Biochemist: This site on an ATP-binding protein mixes greasy side chains with charged and polar ones. How does a small helical binder cover the first kind without stranding the second?

Target: MNKKGTLTFFCGKMGAGKSTNSKILSIEKNAVLLSEDDWLSAHYPNQINSFDDYIKFSTLIKPFIKSHVQQIINTGTNVVMDFPANTLKQRDWFKQLCTEISCEHELIYLDVSNEKCLSQIAKRRTEQPDRAQFDNEDVFNHVTKFFEPPSANEDLNIIHK

Starting binder: MKTIKEKAAEDFIRLAKEKYGIDFSDFADEIINFFDFFSGLDQEEILEYLKDFAKFLAEKEQN

In silico complex, binder last:
Amino acid sequence: MNKKGTLTFFCGKMGAGKSTNSKILSIEKNAVLLSEDDWLSAHYPNQINSFDDYIKFSTLIKPFIKSHVQQIINTGTNVVMDFPANTLKQRDWFKQLCTEISCEHELIYLDVSNEKCLSQIAKRRTEQPDRAQFDNEDVFNHVTKFFEPPSANEDLNIIHK
Amino acid sequence: MKTIKEKAAEDFIRLAKEKYGIDFSDFADEIINFFDFFSGLDQEEILEYLKDFAKFLAEKEQN
């Protein structure tokens, strides 16, 4: 029986650097990197033109992605997924994927302080001259309320960064 | 070239302007981050969250 690969996936607040970290770790682990945007673009060309299209097709594609990732892992190849994992429900999908084939996983928790997240967001915005009518911190705080930090109760291998 | 999430965010911004008169143009990145939270939610949950966000932004515009 061949040794199975490891699945790596990420959670973190807005501005924590998930996209950048996924690219770095995929190289370090010699892993196949999957991104949601690339897969939707490839499978539904010219079909995702609205908010409703995105919601529909991002849901529809997940069973196919799950099966494909499991096939890759079963060959002994590592997989890094730049896909949403900021809620308990989202992380349960990854947990089930791994449990079904008995493979190892790593949840990278980008545990970046609110101050640092806001600083990284603000740096990107210095190239966009006008502020909106209200403070970006208030929007960050509102979005952050939806973030569900990972906990030991989830039985996931959590790696803090 | 625009990503899928960028296109979806532009459509959301257009709809919010039409429905609530709120211009989210300066918050495209924040809107894209909201999409990361919608995966796995049903349509009713998504609609409730969108209403809450639009009210939040409308209240901030008054202040």

Structural biologist: Every structure and outcome here comes from computer prediction, and none from measurement. Each mutant is compared with the baseline, the best design so far.

Biochemist: Would D29->T, D36->V and G40->Q improve the binder? D29 has no steady partner, while the backbones of D36 and G40 hydrogen-bond to target Q90 and K89, respectively.

Structural biologist: Probably not; it looks worse, and has no reliable placement. Losing glycine's flexibility may strain the loop, but the swaps can't be separated.

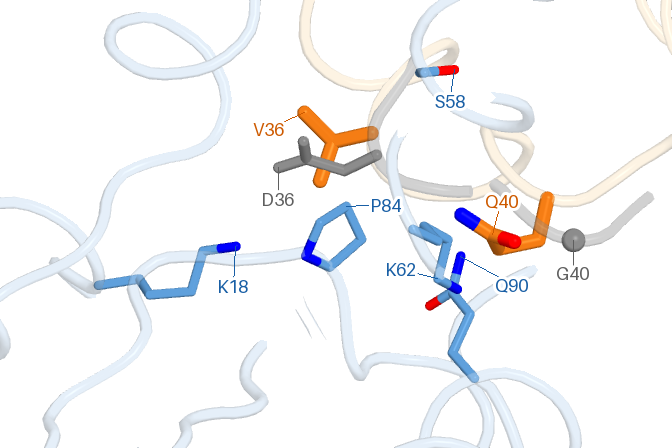
G40->Q and D36->V overlaid on the earlier pose near target K62, P84 and Q90, with old side chains gray, new ones orange and target residues blue. Throughout, dashed lines are the polar contacts of just the one model drawn; the description keeps to bonds found in a majority of the models.

Biochemist: How does predicted affinity compare with D26->K, F27->Y and E45->D? D26 grazes target R131 and A132, F27 rests on A132, F134 and V139, and E45 grazes K89.

Structural biologist: It outperforms the baseline, so all three swaps stay. K26 meets target F134, Y27 lies against N136 and V139, and D45 still grazes K89. Binder D29 gains a salt bridge to R125, and F53 reaches V143. Removing an acid and adding a hydroxyl may reseat this loop.

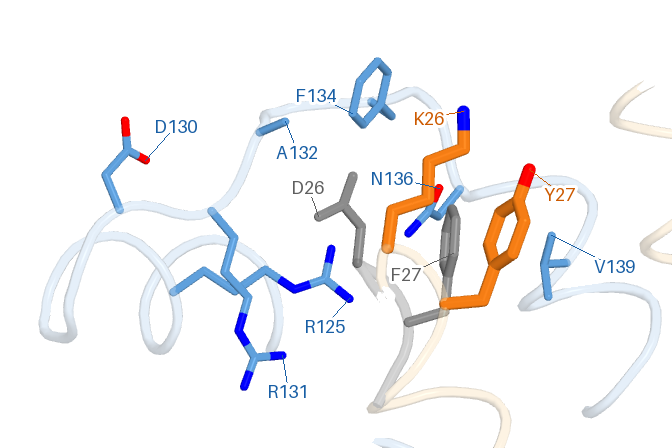
F27->Y and D26->K beside target F134, N136 and V139.

Biochemist: How would binding shift with D29->N, L41->I and F56->L? D29 now pairs with target R125 and R131, L41 skims I55, T87, K89 and Q90, and F56 covers D138, V139 and H142.

Structural biologist: It would likely weaken greatly. I41 finds target K62, F83 and W93, but neutral N29 forfeits the salt bridges and L56 keeps only H142. Those losses may outweigh the gain.

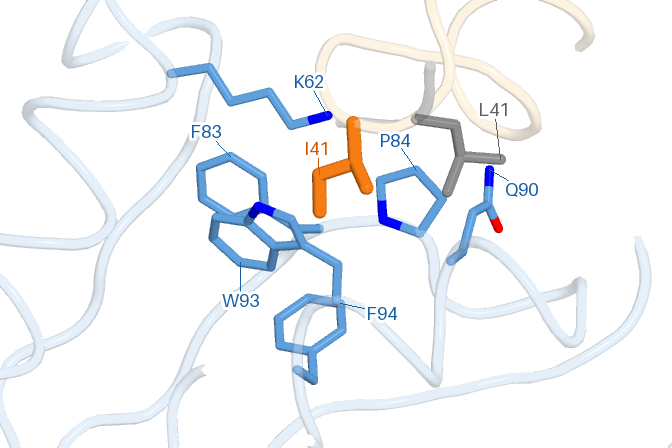
L41->I near target K62, F83 and W93, with the old binder overlaid on the new pose.

Biochemist: And after Y27->K, F37->L and F53->N? Y27 touches target N136 and V139; F37 contacts N86, V143, F146 and F147; F53 covers V139, H142 and V143.

Structural biologist: It is predicted to bind far worse, with no dependable pose. Removing these rings together probably strips away much of the hydrophobic contact.

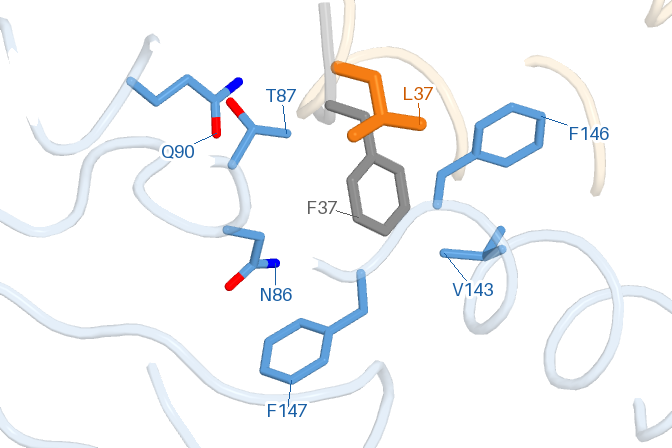
F37->L among target N86, V143, F146 and F147.

Biochemist: Would D52->F, F53->M and K60->L help? Binder D52 brushes target H142, F53 sits on that same helix, and K60 forms a salt bridge with D138.

Structural biologist: Probably not; it looks much worse, and its position is uncertain. Leucine cannot pair with an acid, and methionine lacks a ring's flat face; either could matter.

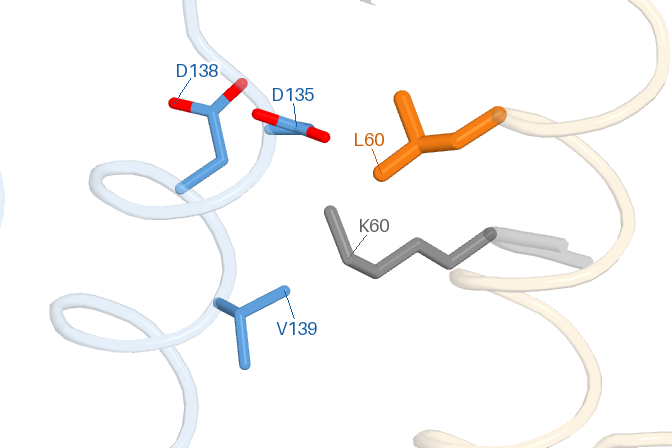
K60->L near target D135, D138 and V139.

Biochemist: I'd like the comparison for F56->Y, L57->H and K60->Q. All three old side chains touch target V139, and F56 and K60 also meet D138.

Structural biologist: In the prediction it falls far short. Y56 keeps only target H142, H57 skims D138, and Q60 has no lasting partner. Binder D29 and E30 also lose their salt bridges to R125. The more polar set seems to uncover V139, besides giving up a useful charge.

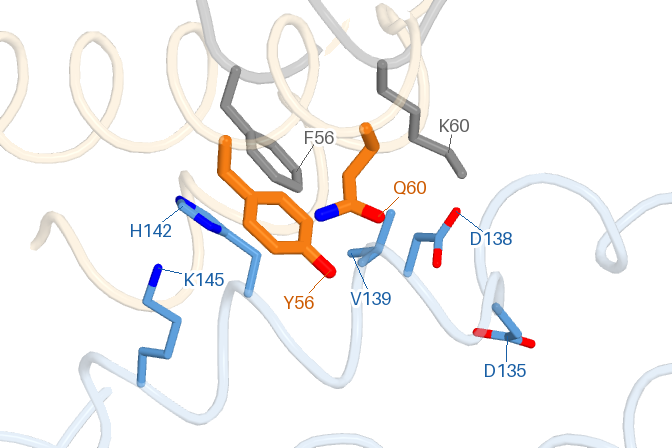
F56->Y and K60->Q near target D138, V139 and H142.

Biochemist: What shift comes with F35->G, F37->W and S39->R? F35 lies on target F51 and Y54, F37 sits by F146 and F147, and S39 hydrogen-bonds to E36, Y54 and S58.

Structural biologist: Binding would likely weaken. G35 hardly reaches target F51, W37 picks up K13 and M14 but leaves F146, and R39 trades serine's side-chain bonds for a salt bridge to D37. Glycine may also loosen the helix.

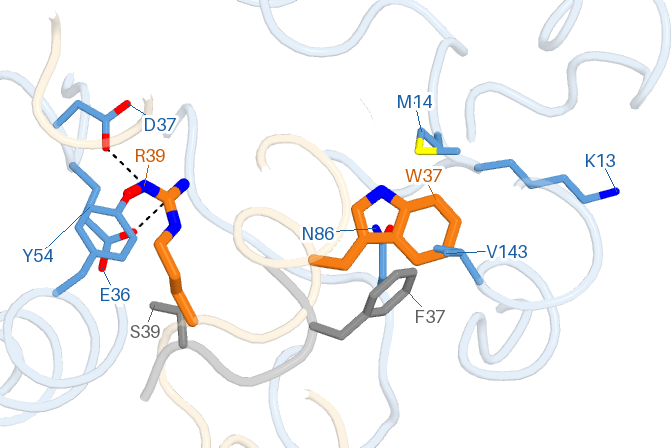
F37->W and S39->R among target M14, D37, Y54 and V143.

Biochemist: How does it fare following F12->P, Y27->H and E30->D? F12 grazes target F51, Y27 meets N136 and V139, and E30 bonds to R125 and N136.

Structural biologist: It is expected to bind far worse, and settles into no clear pose. Proline could break the first helix, and the shorter aspartate may miss its partners.

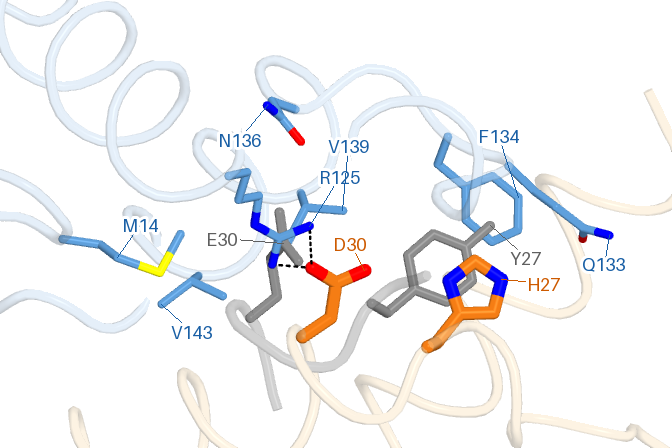
E30->D and Y27->H near target R125, N136 and V139.

Biochemist: Would L57->I alone be an improvement? The leucine rests on target V139.

Structural biologist: Probably not; it looks worse. I57 only brushes V139, and binder F38 loses target F146. Isoleucine is equally greasy but branches nearer the backbone, so shape probably matters here.

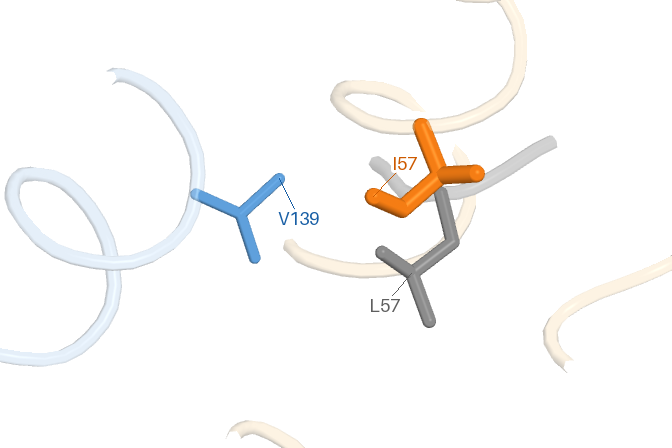
L57->I beside target V139.

Biochemist: How does F34->Y compare? That ring sits against target V143 and F146.

Structural biologist: Its predicted affinity falls short of the baseline. Y34 keeps V143 but loses F146. A hydroxyl is costly to bury without a partner, which may displace the ring.

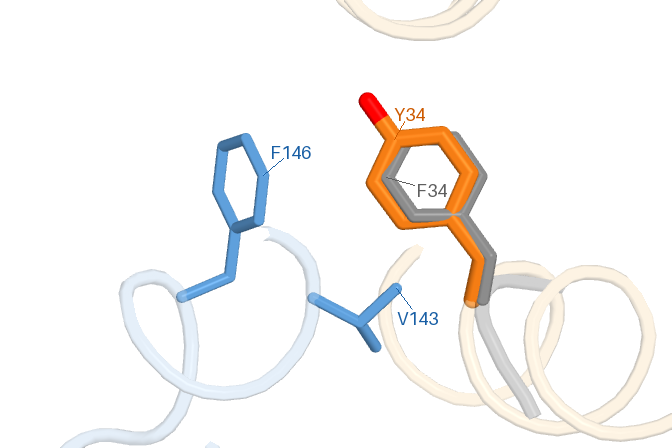
F34->Y beside target V143 and F146.

Biochemist: How would D36->L shift binding? Binder D36 bonds to target Q90 through its backbone, and lies near the like charge of E36.

Structural biologist: It would likely weaken, despite removing that repulsion. L36 just skims target K18, P84 and R124. New hydrogen bonds form elsewhere, but the backbones of binder positions 36 and 37 both release Q90. Aspartate may help hold this segment in place.

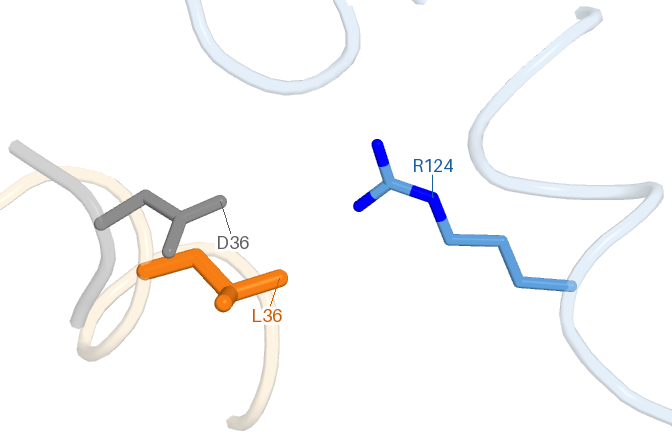
D36->L near target R124, with the old binder overlaid on the new pose.

Biochemist: What follows from D11->Q, S39->G and F53->Y? D11 touches target S50, S39 bonds to E36, Y54 and S58, and F53 covers V139, H142 and V143.

Structural biologist: Much poorer predicted binding, with no trustworthy pose. Deleting serine's hydroxyl and adding one at a greasy contact are both plausible causes.

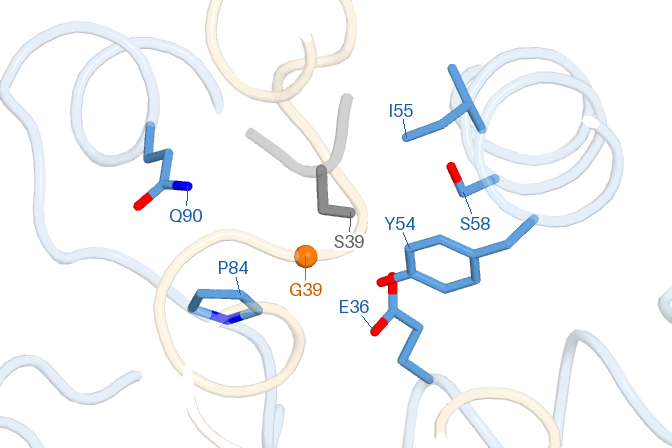
S39->G near target E36, Y54 and S58.

Biochemist: Would D11->Y, F34->I and D36->N do better? The originals meet target S50, the V143 and F146 patch, and Q90, respectively.

Structural biologist: Probably not; it looks far worse. Y11 spreads over target I48 through F51, but I34 loses F146 and the backbone bonds from binder positions 36 and 37 to Q90 disappear. Those losses echo the single swaps and may dominate.

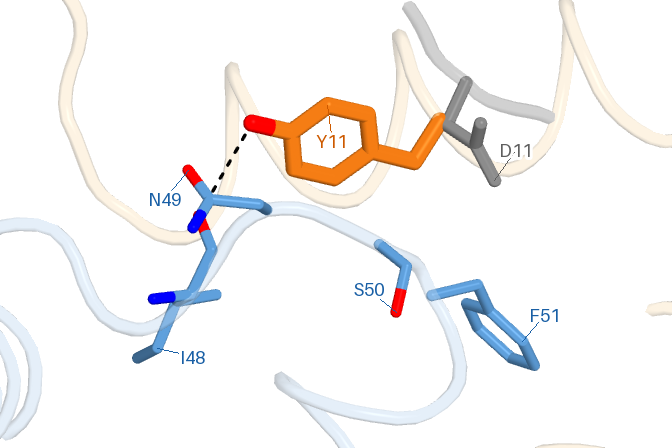
D11->Y beside target I48, N49, S50 and F51.

Biochemist: How does L57->A compare, given leucine's contact with target V139?

Structural biologist: It is predicted to fall short. A57 makes no consistent contact, and binder F53 slips off target V139 and V143. Leucine may support its neighbor's packing as well as its own.

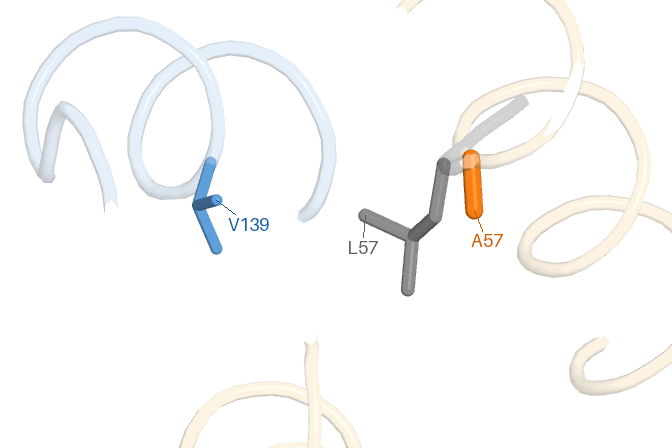
L57->A beside target V139.

Biochemist: How would K7->Q, D11->L and F56->L change things? K7 grazes target I48 and N49, D11 touches S50, and F56 covers D138, V139 and H142.

Structural biologist: Binding would likely weaken sharply. Q7 grazes target I48 and L11 covers I48 through F51, but L56 leaves D138. Binder D29 loses its salt bridge to R125, and F37 its backbone bond to Q90. Extra coverage at position 11 apparently fails to compensate.

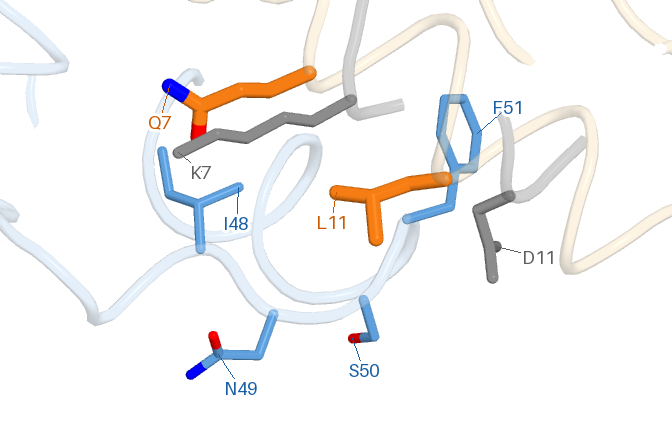
D11->L and K7->Q beside target I48, N49, S50 and F51.

Biochemist: And following L15->R, Y49->M and L50->M? L15 scarcely reaches target F51, Y49 leans on F146, and L50 on F51.

Structural biologist: It is predicted to bind better, and becomes the baseline. R15 forms a salt bridge with target D52, while the methionines keep their predecessors' partners. Binder F38 trades F146 for I55. The new charge pair is an appealing explanation, though no mutant isolates it.

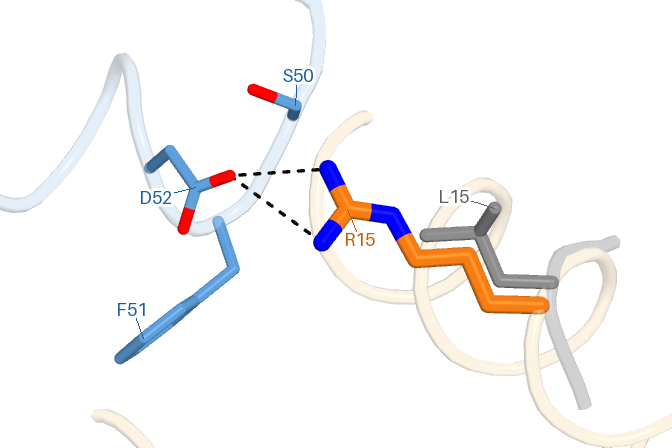
L15->R beside target S50, F51 and D52.

Biochemist: Would I4->N make the binder better? The isoleucine lies against target D37, L40, S41, I48 and Y54, and its backbone bonds to D37.

Structural biologist: Probably, yes, so it stays. N4 keeps that bond and still touches L40 and I48, while its amide hydrogen-bonds to D37 and S41. Binder K5 loses its salt bridge to target E36, but the amide seems to satisfy polar groups that isoleucine merely covers.

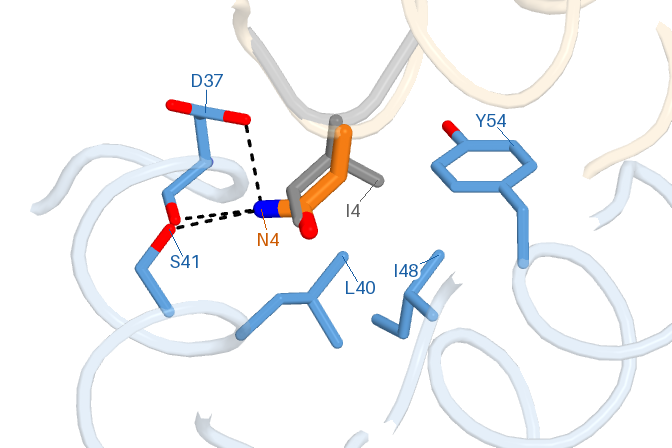
I4->N among target D37, L40, S41, I48 and Y54.

Biochemist: Which design comes out best overall?

Structural biologist: That one, carrying I4->N, L15->R, D26->K, F27->Y, E45->D, Y49->M and L50->M. It is predicted to bind far better than the start, with a confidently modelled interface.

Final binder: MKTNKEKAAEDFIRRAKEKYGIDFSKYADEIINFFDFFSGLDQEDILEMMKDFAKFLAEKEQN

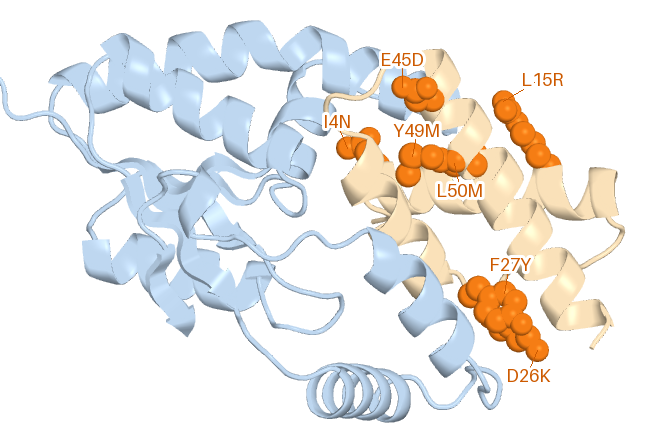
The whole final complex, with the target pale blue, the binder pale orange and side chains that differ from the start as orange spheres.

Biochemist: So what does this target want?

Structural biologist: The predictions favor a hydrophobic center with matched polar edges. Binder phenylalanines 34, 37, 53 and 56, with L57, cover the target surface running from V139 to F147, while F35, F38 and M50 cover F51 and I55. At the edges, binder D29 and E30 pair with target R125, K60 with D138, and R15 with D52. N4 bonds to target D37 and S41, and the backbone from D36 to G40 holds Q90 and K89.

Single swaps give the firmest advice: prefer asparagine to isoleucine at binder position 4, and avoid tyrosine at 34, leucine at 36, and isoleucine or alanine at 57. More tentatively, the combined swaps argue against removing the central rings, neutralizing paired charges, or trading established contacts for extra bulk at the rim.